Student: What surface does this antibody Fv cover?

Tutor: A long loop and the neighbouring strands of a bacterial DUF2693 domain-containing protein. Every structure and binding effect here is a prediction model's presumably reasonable guess, not a measurement.

Student: The target is: MISVNELIENLKKGVVIIEFKKIDTGEIRSMPSTLNPELVPSSSRILNISSASDTIMVWSMDKEAWRDIRVSTIIKWSIR

The starting Fv is: VH: EVQLVQSGAEVKKPGSSVKVSCKASGYTFTDDAISWVRQAPGQGLEWMGEIDLIEDKTYYAQKFQGRVTITADESTSTAYMELSSLRSEDTAVYYCARQSGDNFAFDYWGQGTLVTVSS VL: NFMLTQPHSVSESPGKTVTISCTRSSGKIRKAPVQWYQQRPGSAPTTVIYRYSRRPSGVPDRFSGSIDSSSNSASLTISGLKTEDEADYYCQSSGISSPDLVFGGGTKLTVL

Computed backbone of the complex, before any changes:
Amino acid sequence: MISVNELIENLKKGVVIIEFKKIDTGEIRSMPSTLNPELVPSSSRILNISSASDTIMVWSMDKEAWRDIRVSTIIKWSIR
Amino acid sequence: EVQLVQSGAEVKKPGSSVKVSCKASGYTFTDDAISWVRQAPGQGLEWMGEIDLIEDKTYYAQKFQGRVTITADESTSTAYMELSSLRSEDTAVYYCARQSGDNFAFDYWGQGTLVTVSS
Amino acid sequence: NFMLTQPHSVSESPGKTVTISCTRSSGKIRKAPVQWYQQRPGSAPTTVIYRYSRRPSGVPDRFSGSIDSSSNSASLTISGLKTEDEADYYCQSSGISSPDLVFGGGTKLTVL
């Protein structure tokens, strides 16, 4: 449905707004997310996130936290 | 199959240096980072530093800053860790470990290299 | 700089459940992913949990990981304990604005 490879590539370039459905409430969330090394706080500078995984780990800009998002819950994404 | 194969055990005198090698195979060497972690007898794991082969940058734990040098040779897919001014408390098993961005983890470890520092 | 504090040892009977804690001394645990490693005597460590709660291929689902933001801690939970789970367990995380990677002090798990 969505291109996980394209999403990961854009996350590495900057901030991506990911819309996903929370599993516990059904609520739609729009979450500014990134994998850009200059924006993430972790000392890990290698962010080769696999497109084959059923989840992706992103840095949530508004939660200031790392978040695993299930690919199947992603509705859409956009660049800001 | 990913493998990290380290050089053999070493016995060193205080004040000398040791250089441990870590030959990688089974993956693209420049896609990941190699960390060095040591473990003194009966003690826990202690991170020493890493070389990030994507960004070509090296990071060192503050404790080892100035005594440790981590390098890599891409043509042989080999990482090196050199520890200088050896003391008896540097007696430990030295591991290399690959850190993959997918995992944030050290997903493959070398077999370890025992370095004994004694007079 | 920060530390990861683990209990020195834990023990429990086969078939039971054990939880090993890992408390971060400064900076929020949610800002740097936590990994867990198992080390059997004489062997290199192996990863049992990464990214707080993910299991590598081949690790049984009786191993699970979680975090608790209110106590600023991560936990490794092993259910259905087997004698082969007897090992040292280390948590690991990173600095938030520094390059340091830090291991917890380690927890010896005894299965009696």
């Amino acid at each position: 449905m969505i291109s996980v490879n394209e999403l990961i590539e854009n996350l590495k370039k900057g901030v991506v707004i990911i819309e996903f459905k929370k599993i516990d409430t059904g609520e739609i969330r729009s979450m500014p997310s990134t994998l850009n090394p200059e924006l993430v706080p972790s000392s890990s500078r290698i962010l080769n996130i696999s497109s084959a995984s059923d989840t992706i780990m992103v840095w949530s800009m508004d939660k200031e936290a790392w978040r695993d998002i299930r690919v199947s819950t992603i509705i859409k994404w956009s660049i800001r | 199959e990913v493998q990290l194969v380290q050089s053999g055990a070493e016995v060193k005198k205080p004040g000398s240096s040791v250089k441990v090698s870590c030959k990688a195979s089974g993956y693209t060497f420049t896609d990941d980072a190699i960390s060095w972690v040591r473990q003194a007898p009966g003690q826990g794991l202690e991170w020493m530093g890493e070389i990030d082969l994507i960004e070509d940058k090296t990071y060192y734990a503050q404790k080892f800053q100035g005594r440790v040098t981590i390098t890599a040779d891409e043509s042989t897919s080999t990482a090196y860790m050199e520890l200088s001014s050896l003391r008896s408390e540097d007696t430990a098993v030295y591991y290399c470990a690959r850190q993959s961005g997918d995992n944030f983890a050290f997903d493959y470890w070398g077999q370890g290299t025992l370095v004994t520092v004694s007079s | 700089n920060f530390m990861l504090t683990q209990p020195h040892s834990v023990s429990e009977s086969p078939g039971k459940t054990v939880t090993i804690s890992c408390t971060r001394s400064s900076g929020k645990i949610r800002k740097a992913p936590v990994q867990w490693y198992q080390q059997r005597p004489g062997s290199a460590p192996t990863t049992v949990i990464y990214r707080y709660s993910r299991r590598p291929s081949g690790v049984p689902d009786r191993f699970s990981g979680s975090i608790d933001s209110s106590s600023n801690s991560a936990s490794l939970t092993i259910s259905g304990l087997k004698t082969e789970d007897e090992a040292d367990y280390y948590c690991q995380s990173s600095g938030i604005s520094s390059p340091d990677l830090v291991f917890g002090g380690g927890t010896k798990l005894t299965v009696l």

Tutor: Numbering is sequential along each chain, without an antibody scheme. Binder residues are marked heavy-chain or light-chain; the rest are the target's. Each step starts from the current lead, the best design so far.

Student: What about leucine in place of heavy-chain Asp52, tyrosine in place of heavy-chain Gly101 and aspartate in place of light-chain Arg51?

Tutor: The first two graze the loop; the arginine rests on Met57 and salt-bridges Asp68. Computed binding goes down sharply, with no reliable pose. Aspartate may repel Asp68, though no substitution is isolated.

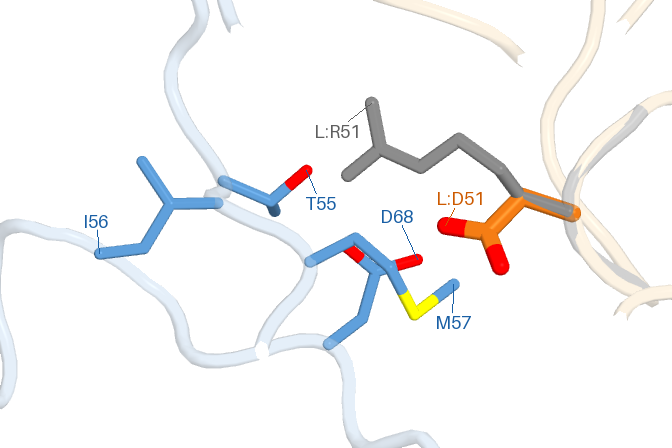
Aspartate (orange) in place of light-chain Arg51 (gray), overlaid on the earlier pose near target Met57 and Asp68 (blue). Each close-up shows one of several predicted models, with close polar atoms joined by dashes; the text counts only contacts that most of the models share.

Student: And, in the light chain, tyrosine in place of Arg51, aspartate in place of Gly95 and asparagine in place of Pro99?

Tutor: The arginine pairs with Asp68, while the others brush Ser43 and Arg45. This ranks far lower. The pose is uncertain, but losing that salt bridge is again a plausible cause.

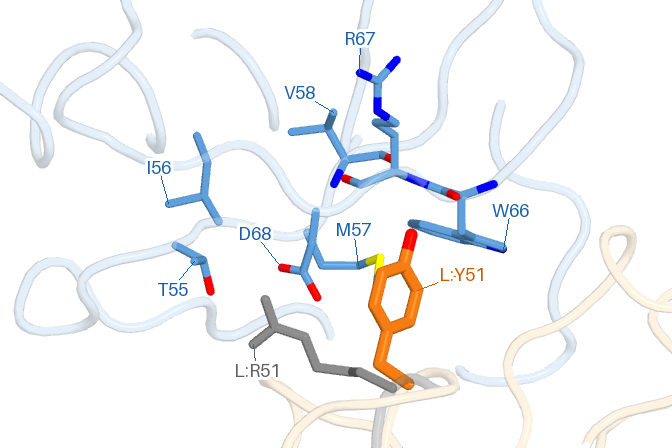
Tyrosine in place of light-chain Arg51, overlaid on the earlier pose near Met57 and Asp68.

Student: Aspartate in place of heavy-chain Gly101, with leucine in place of light-chain Pro33?

Tutor: The glycine skims the loop, and the proline lies against Trp66. Predicted affinity decreases. Without a dependable pose, crowding by larger side chains is only a guess.

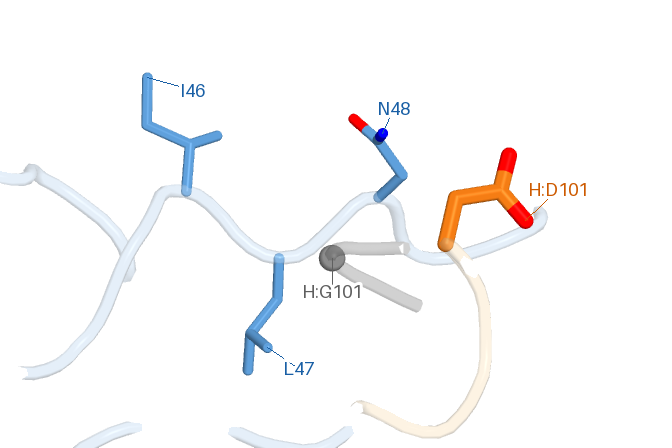
Aspartate in place of heavy-chain Gly101, with target Ile46, Leu47 and Asn48.

Student: Phenylalanine in place of heavy-chain Asp32, glutamate in place of heavy-chain Lys57 and lysine in place of light-chain Arg54?

Tutor: Only the arginine is well engaged, bonding to Ser53, Asp54 and Thr55. The variant ranks lower, its placement unclear. Lysine keeps the charge but perhaps cannot reproduce that network.

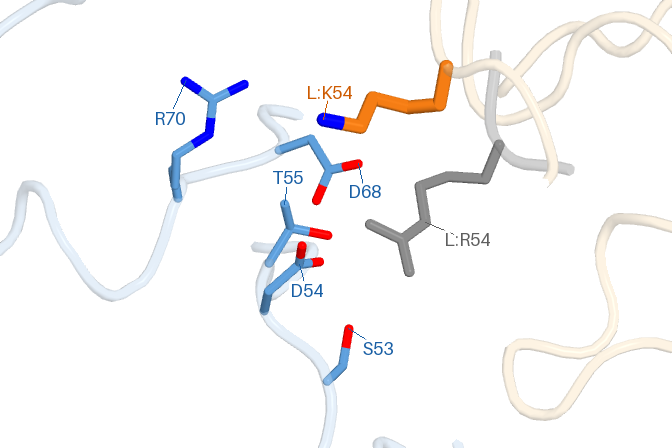
Lysine in place of light-chain Arg54, with target Ser53, Asp54 and Thr55.

Student: In the light chain, arginine in place of Lys31, tyrosine in place of Pro33 and lysine in place of Arg54?

Tutor: The original lysine meets Trp59 and Glu64, the proline Trp66, and the arginine Asp54. Predicted affinity decreases greatly, and no trustworthy pose emerges. Tyrosine may be too bulky beside Trp66.

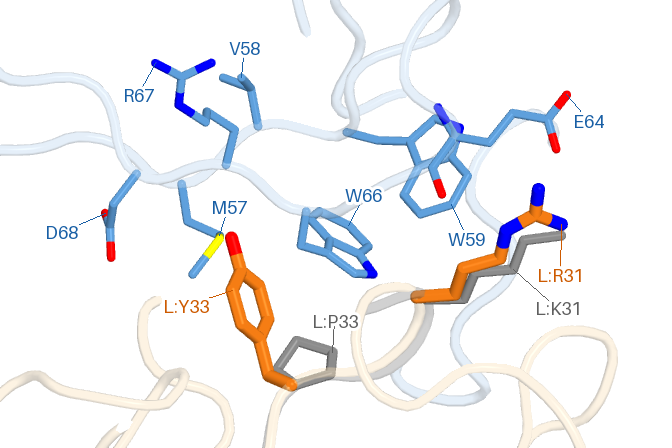
Arginine and tyrosine in place of light-chain Lys31 and Pro33, overlaid on the earlier pose near target Trp59, Glu64 and Trp66.

Student: Phenylalanine in place of heavy-chain Asp32, with aspartate in place of light-chain Gly95?

Tutor: The old residues only graze Asn48 and Ser43. Computed binding is about unchanged. Neither replacement holds a contact, which may explain the tolerance, although loop contacts shift elsewhere.

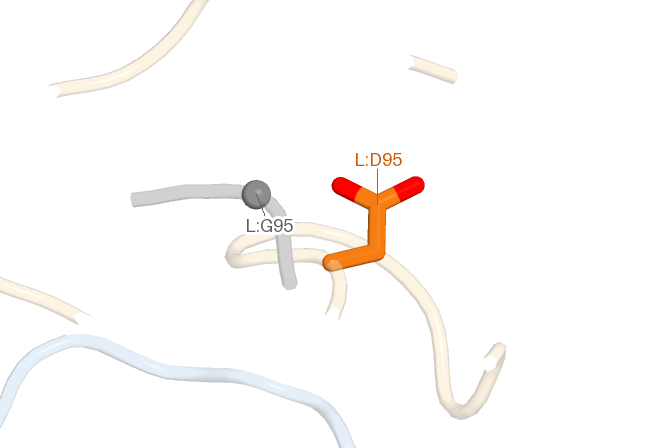
Aspartate in place of light-chain Gly95, with no target residue close enough to show.

Student: Aspartate in place of heavy-chain Tyr59, glutamate in place of light-chain Pro33 and serine in place of light-chain Gly95?

Tutor: The tyrosine leans on Arg45 and the proline on Trp66; the glycine skims Ser43. Computed binding goes down steeply, so the starting design remains the current lead. The pose is unresolved, but a charge may sit poorly against Trp66.

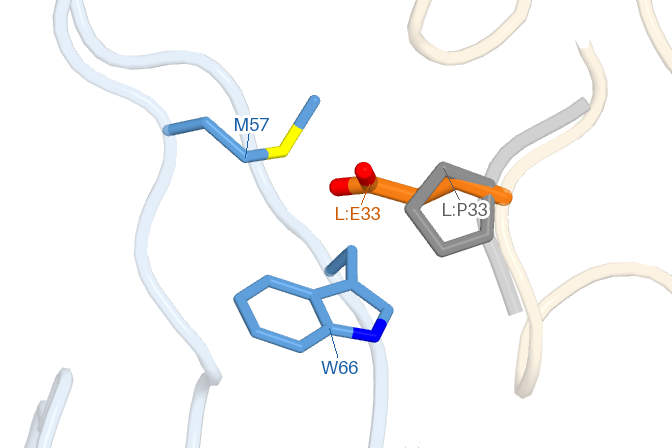
Glutamate in place of light-chain Pro33, overlaid on the earlier pose near Met57 and Trp66.

Student: Lysine in place of heavy-chain Glu55?

Tutor: The glutamate has no lasting contact. This ranks higher and becomes the current lead. Lysine brushes Ser44 and Ile46, while heavy-chain Ile54 gains Leu47 and light-chain Pro33 gains Met57. A positive charge may suit the loop's backbone oxygens better.

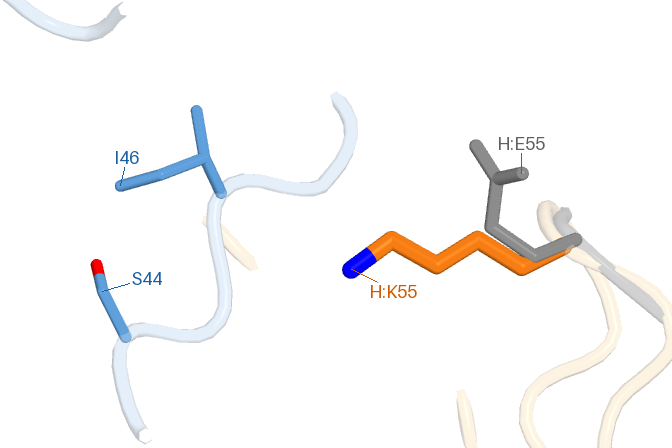
Lysine in place of heavy-chain Glu55 near target Ser44 and Ile46, with the old binder overlaid on the new pose.

Student: Phenylalanine in place of heavy-chain Asp32, on its own?

Tutor: The aspartate now holds no contact. Predicted affinity decreases. The ring only grazes Asn48, and heavy-chain Ile54 loses Leu47 and Asn48, suggesting that it disturbs nearby packing.

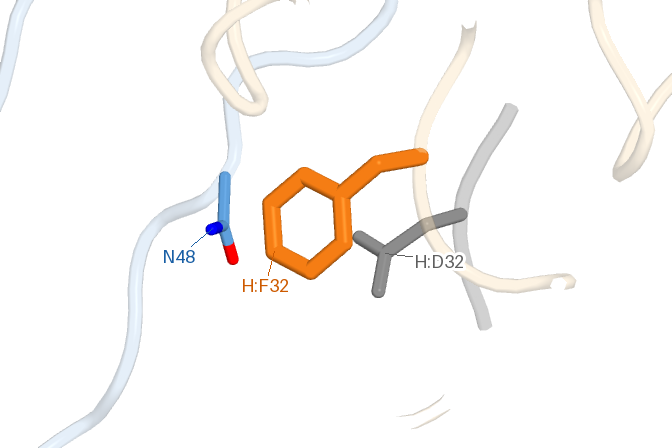
Phenylalanine in place of heavy-chain Asp32, with target Asn48.

Student: Tyrosine in place of heavy-chain Gln99, with alanine in place of light-chain Pro56?

Tutor: The glutamine hydrogen-bonds to Arg45; the proline has no regular partner. Computed binding goes up, and both substitutions join the current lead. Tyrosine lies against Arg45, heavy-chain Phe104 gains Trp66, and alanine stays unengaged. An aromatic ring suits arginine's flat charged group, making tyrosine the likelier contributor, though this step cannot separate them.

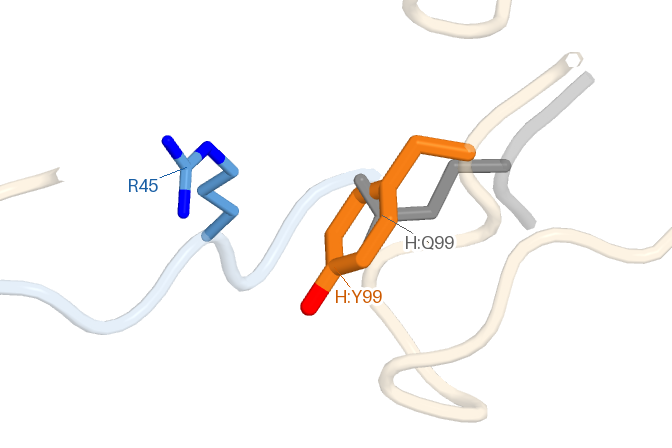
Tyrosine in place of heavy-chain Gln99, with target Arg45.

Student: In the heavy chain, leucine in place of both Ile54 and Asn103?

Tutor: The isoleucine touches Leu47, while the asparagine is unengaged. The ranking holds about level, so neither is kept. Neither leucine finds a steady partner, and two loop contacts vanish elsewhere, apparently at little cost.

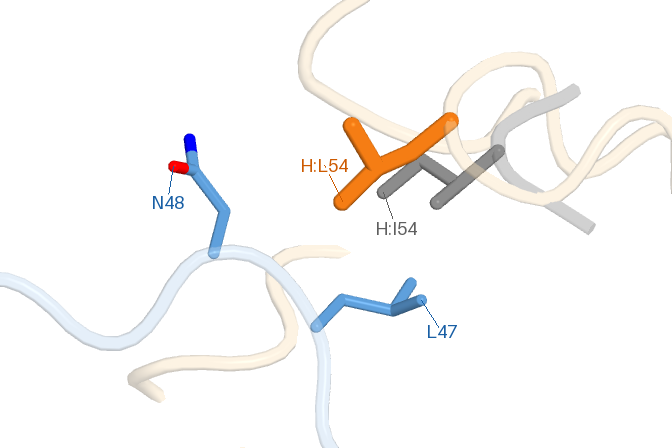
Leucine in place of heavy-chain Ile54, with target Leu47 and Asn48.

Student: Tyrosine in place of heavy-chain Gly101, with phenylalanine in place of light-chain Arg30?

Tutor: The glycine brushes Arg45 and Leu47; the arginine rests on Ala65 and bonds backbone to backbone with Trp66. The pair ranks lower. Phenylalanine keeps those contacts and adds Glu64, and tyrosine reaches Arg45, but other heavy-chain contacts with Arg45, Leu47 and Asn48 disappear. Added bulk may displace the loop.

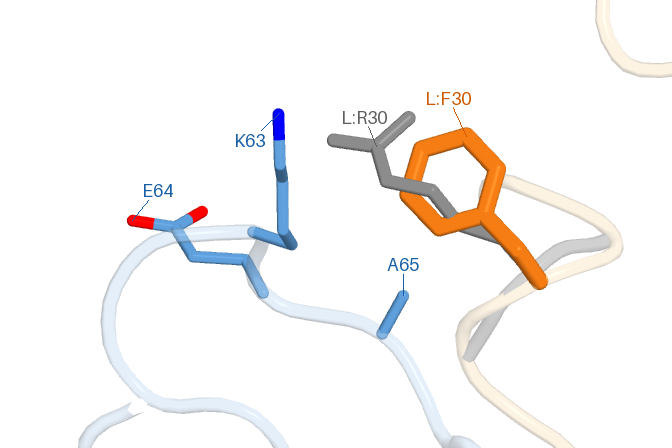
Phenylalanine in place of light-chain Arg30, with target Lys63, Glu64 and Ala65.

Student: In the heavy chain, phenylalanine in place of Asp32, with leucine in place of both Ile54 and Asn103?

Tutor: The aspartate skims Leu47, the isoleucine sits against it, and the asparagine has no partner. Predicted affinity increases, and all three enter the current lead. Heavy-chain Leu54 settles on Ile46, the phenylalanine grazes Ile46 and Asn48, and heavy-chain Lys55 bonds to Ser44's backbone. Heavy-chain Leu103 remains unengaged. Neither the phenylalanine nor the leucine pair helps separately, so they may cooperate around Ile46.

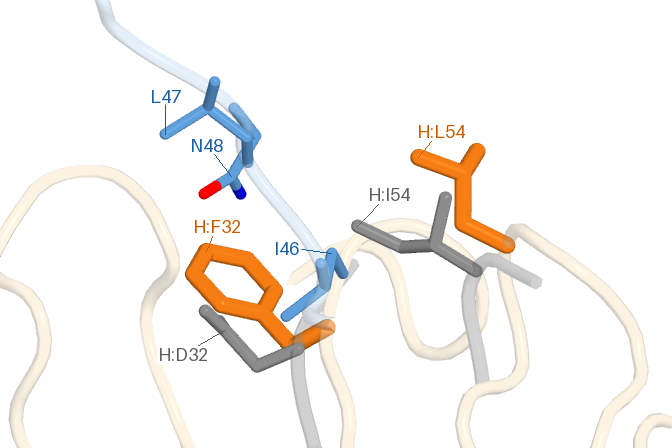
Leucine and phenylalanine in place of heavy-chain Ile54 and Asp32, with target Ile46, Leu47 and Asn48.

Student: Tryptophan in place of heavy-chain Glu50, asparagine in place of heavy-chain Gly101 and tryptophan in place of light-chain Arg30?

Tutor: The glutamate salt-bridges Arg45, the glycine skims the loop, and the arginine meets Glu64, Ala65 and Trp66. Computed binding goes down a long way. Both heavy-chain replacements touch Arg45, but its salt bridge and two light-chain contacts are gone, as is the bond to Glu64's backbone. Packing probably cannot replace the charge pair.

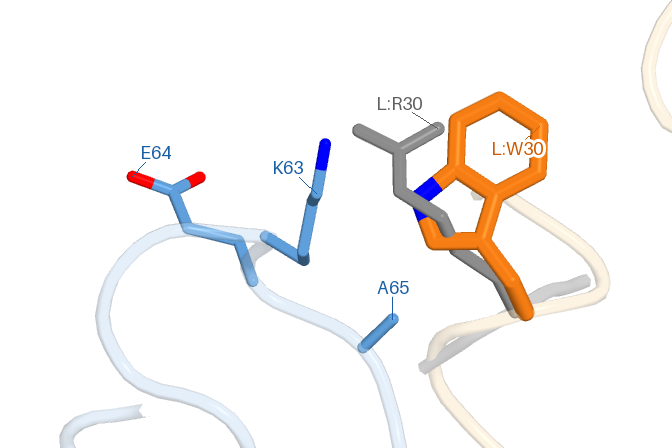
Tryptophan in place of light-chain Arg30, with target Lys63, Glu64 and Ala65.

Student: Glutamate in place of heavy-chain Tyr99, glutamine in place of light-chain Pro99 and phenylalanine in place of light-chain Leu101?

Tutor: All three contact Arg45, and the tyrosine also covers Ile46. This step ranks lower. The light-chain replacements retain Arg45, and glutamine adds Ser44, but glutamate hardly reaches Arg45. Losing the tyrosine's packing may outweigh the gains.

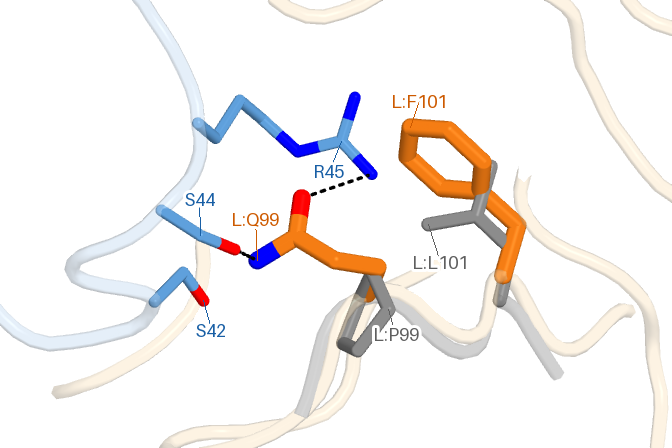
Glutamine and phenylalanine in place of light-chain Pro99 and Leu101, with target Ser42, Ser44 and Arg45.

Student: In the light chain, glutamate in place of Lys31 and lysine in place of Arg51?

Tutor: The original lysine contacts Trp59 and Trp66; the arginine engages Thr55, Met57 and Asp68. Predicted affinity decreases sharply. Those contacts all persist, so they don't explain it. Repulsion between the new glutamate and nearby Glu64 is one possibility.

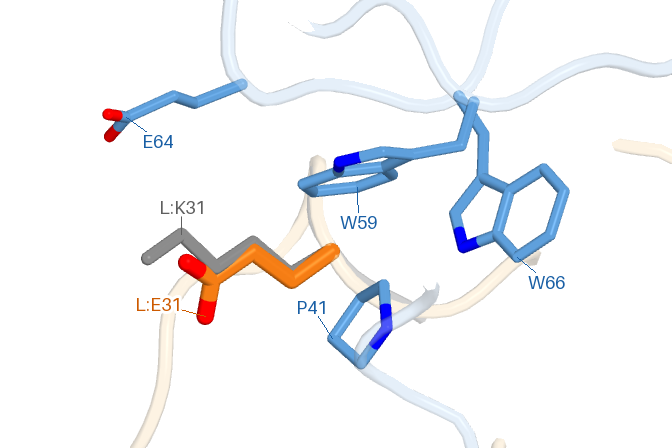
Glutamate in place of light-chain Lys31, with target Trp59, Glu64 and Trp66.

Student: Phenylalanine in place of heavy-chain Tyr99?

Tutor: The tyrosine lies across Arg45 and Ile46. Computed binding goes down. Phenylalanine keeps only Arg45, and heavy-chain Lys55 loses its bond to Ser44. Only a hydroxyl differs, so it may help position the ring and the loop.

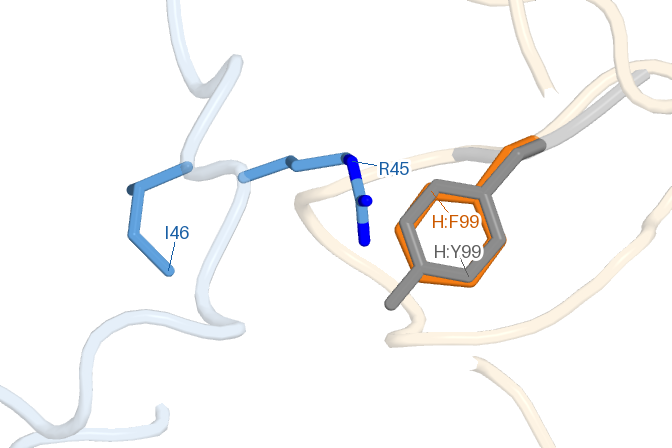
Phenylalanine in place of heavy-chain Tyr99, with target Arg45 and Ile46.

Student: Isoleucine in place of heavy-chain Asp102, with phenylalanine in place of light-chain Arg30?

Tutor: The aspartate touches Ile49 and hydrogen-bonds to Ser50's backbone; the arginine bonds to Glu64's backbone. The result ranks far lower. Both replacements still contact the target, but their nonpolar side chains cannot make those bonds, a likely cost.

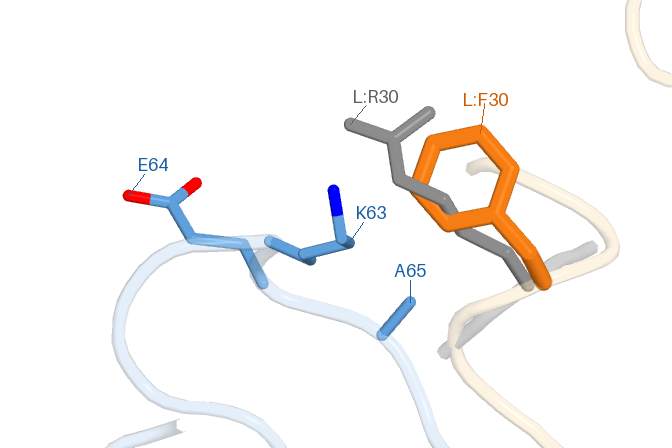
Phenylalanine in place of light-chain Arg30, beside target Lys63, Glu64 and Ala65.

Student: Which design comes out best overall?

Tutor: The one carrying heavy-chain Phe32, Leu54, Lys55, Tyr99 and Leu103, plus light-chain Ala56. It ranks far higher than the start, with moderate confidence in its predicted interface.

Its sequence is: VH: EVQLVQSGAEVKKPGSSVKVSCKASGYTFTDFAISWVRQAPGQGLEWMGEIDLLKDKTYYAQKFQGRVTITADESTSTAYMELSSLRSEDTAVYYCARYSGDLFAFDYWGQGTLVTVSS VL: NFMLTQPHSVSESPGKTVTISCTRSSGKIRKAPVQWYQQRPGSAPTTVIYRYSRRASGVPDRFSGSIDSSSNSASLTISGLKTEDEADYYCQSSGISSPDLVFGGGTKLTVL

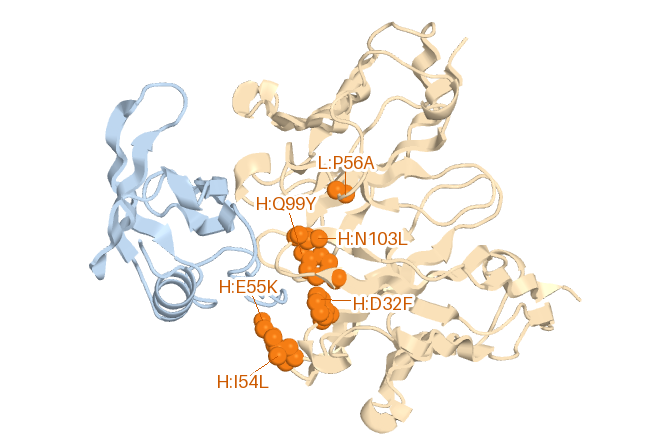
The final complex, with the target pale blue, the binder pale orange and side chains that differ from the start as orange spheres.

Student: So what does this target want from a binder?

Tutor: Along the loop, the predictions favor an acid and a tyrosine around Arg45, supplied by heavy-chain Glu50 and Tyr99. They also favor heavy-chain Lys55 and Asp102 for bonding to the target's backbone. Heavy-chain Leu54 gives Ile46 a nonpolar partner, though it pays off only alongside other substitutions.

On the strands, they favor keeping light-chain Arg30 and Lys31 near Glu64, light-chain Arg51 and Arg54 near Asp68, and compact light-chain Pro33 against Trp66. They argue against acids at light-chain positions 31, 33 and 51, enlarging heavy-chain Gly101, and trading polar bonds for nonpolar bulk. Most of those warnings rest on combined substitutions, so each position's share remains uncertain.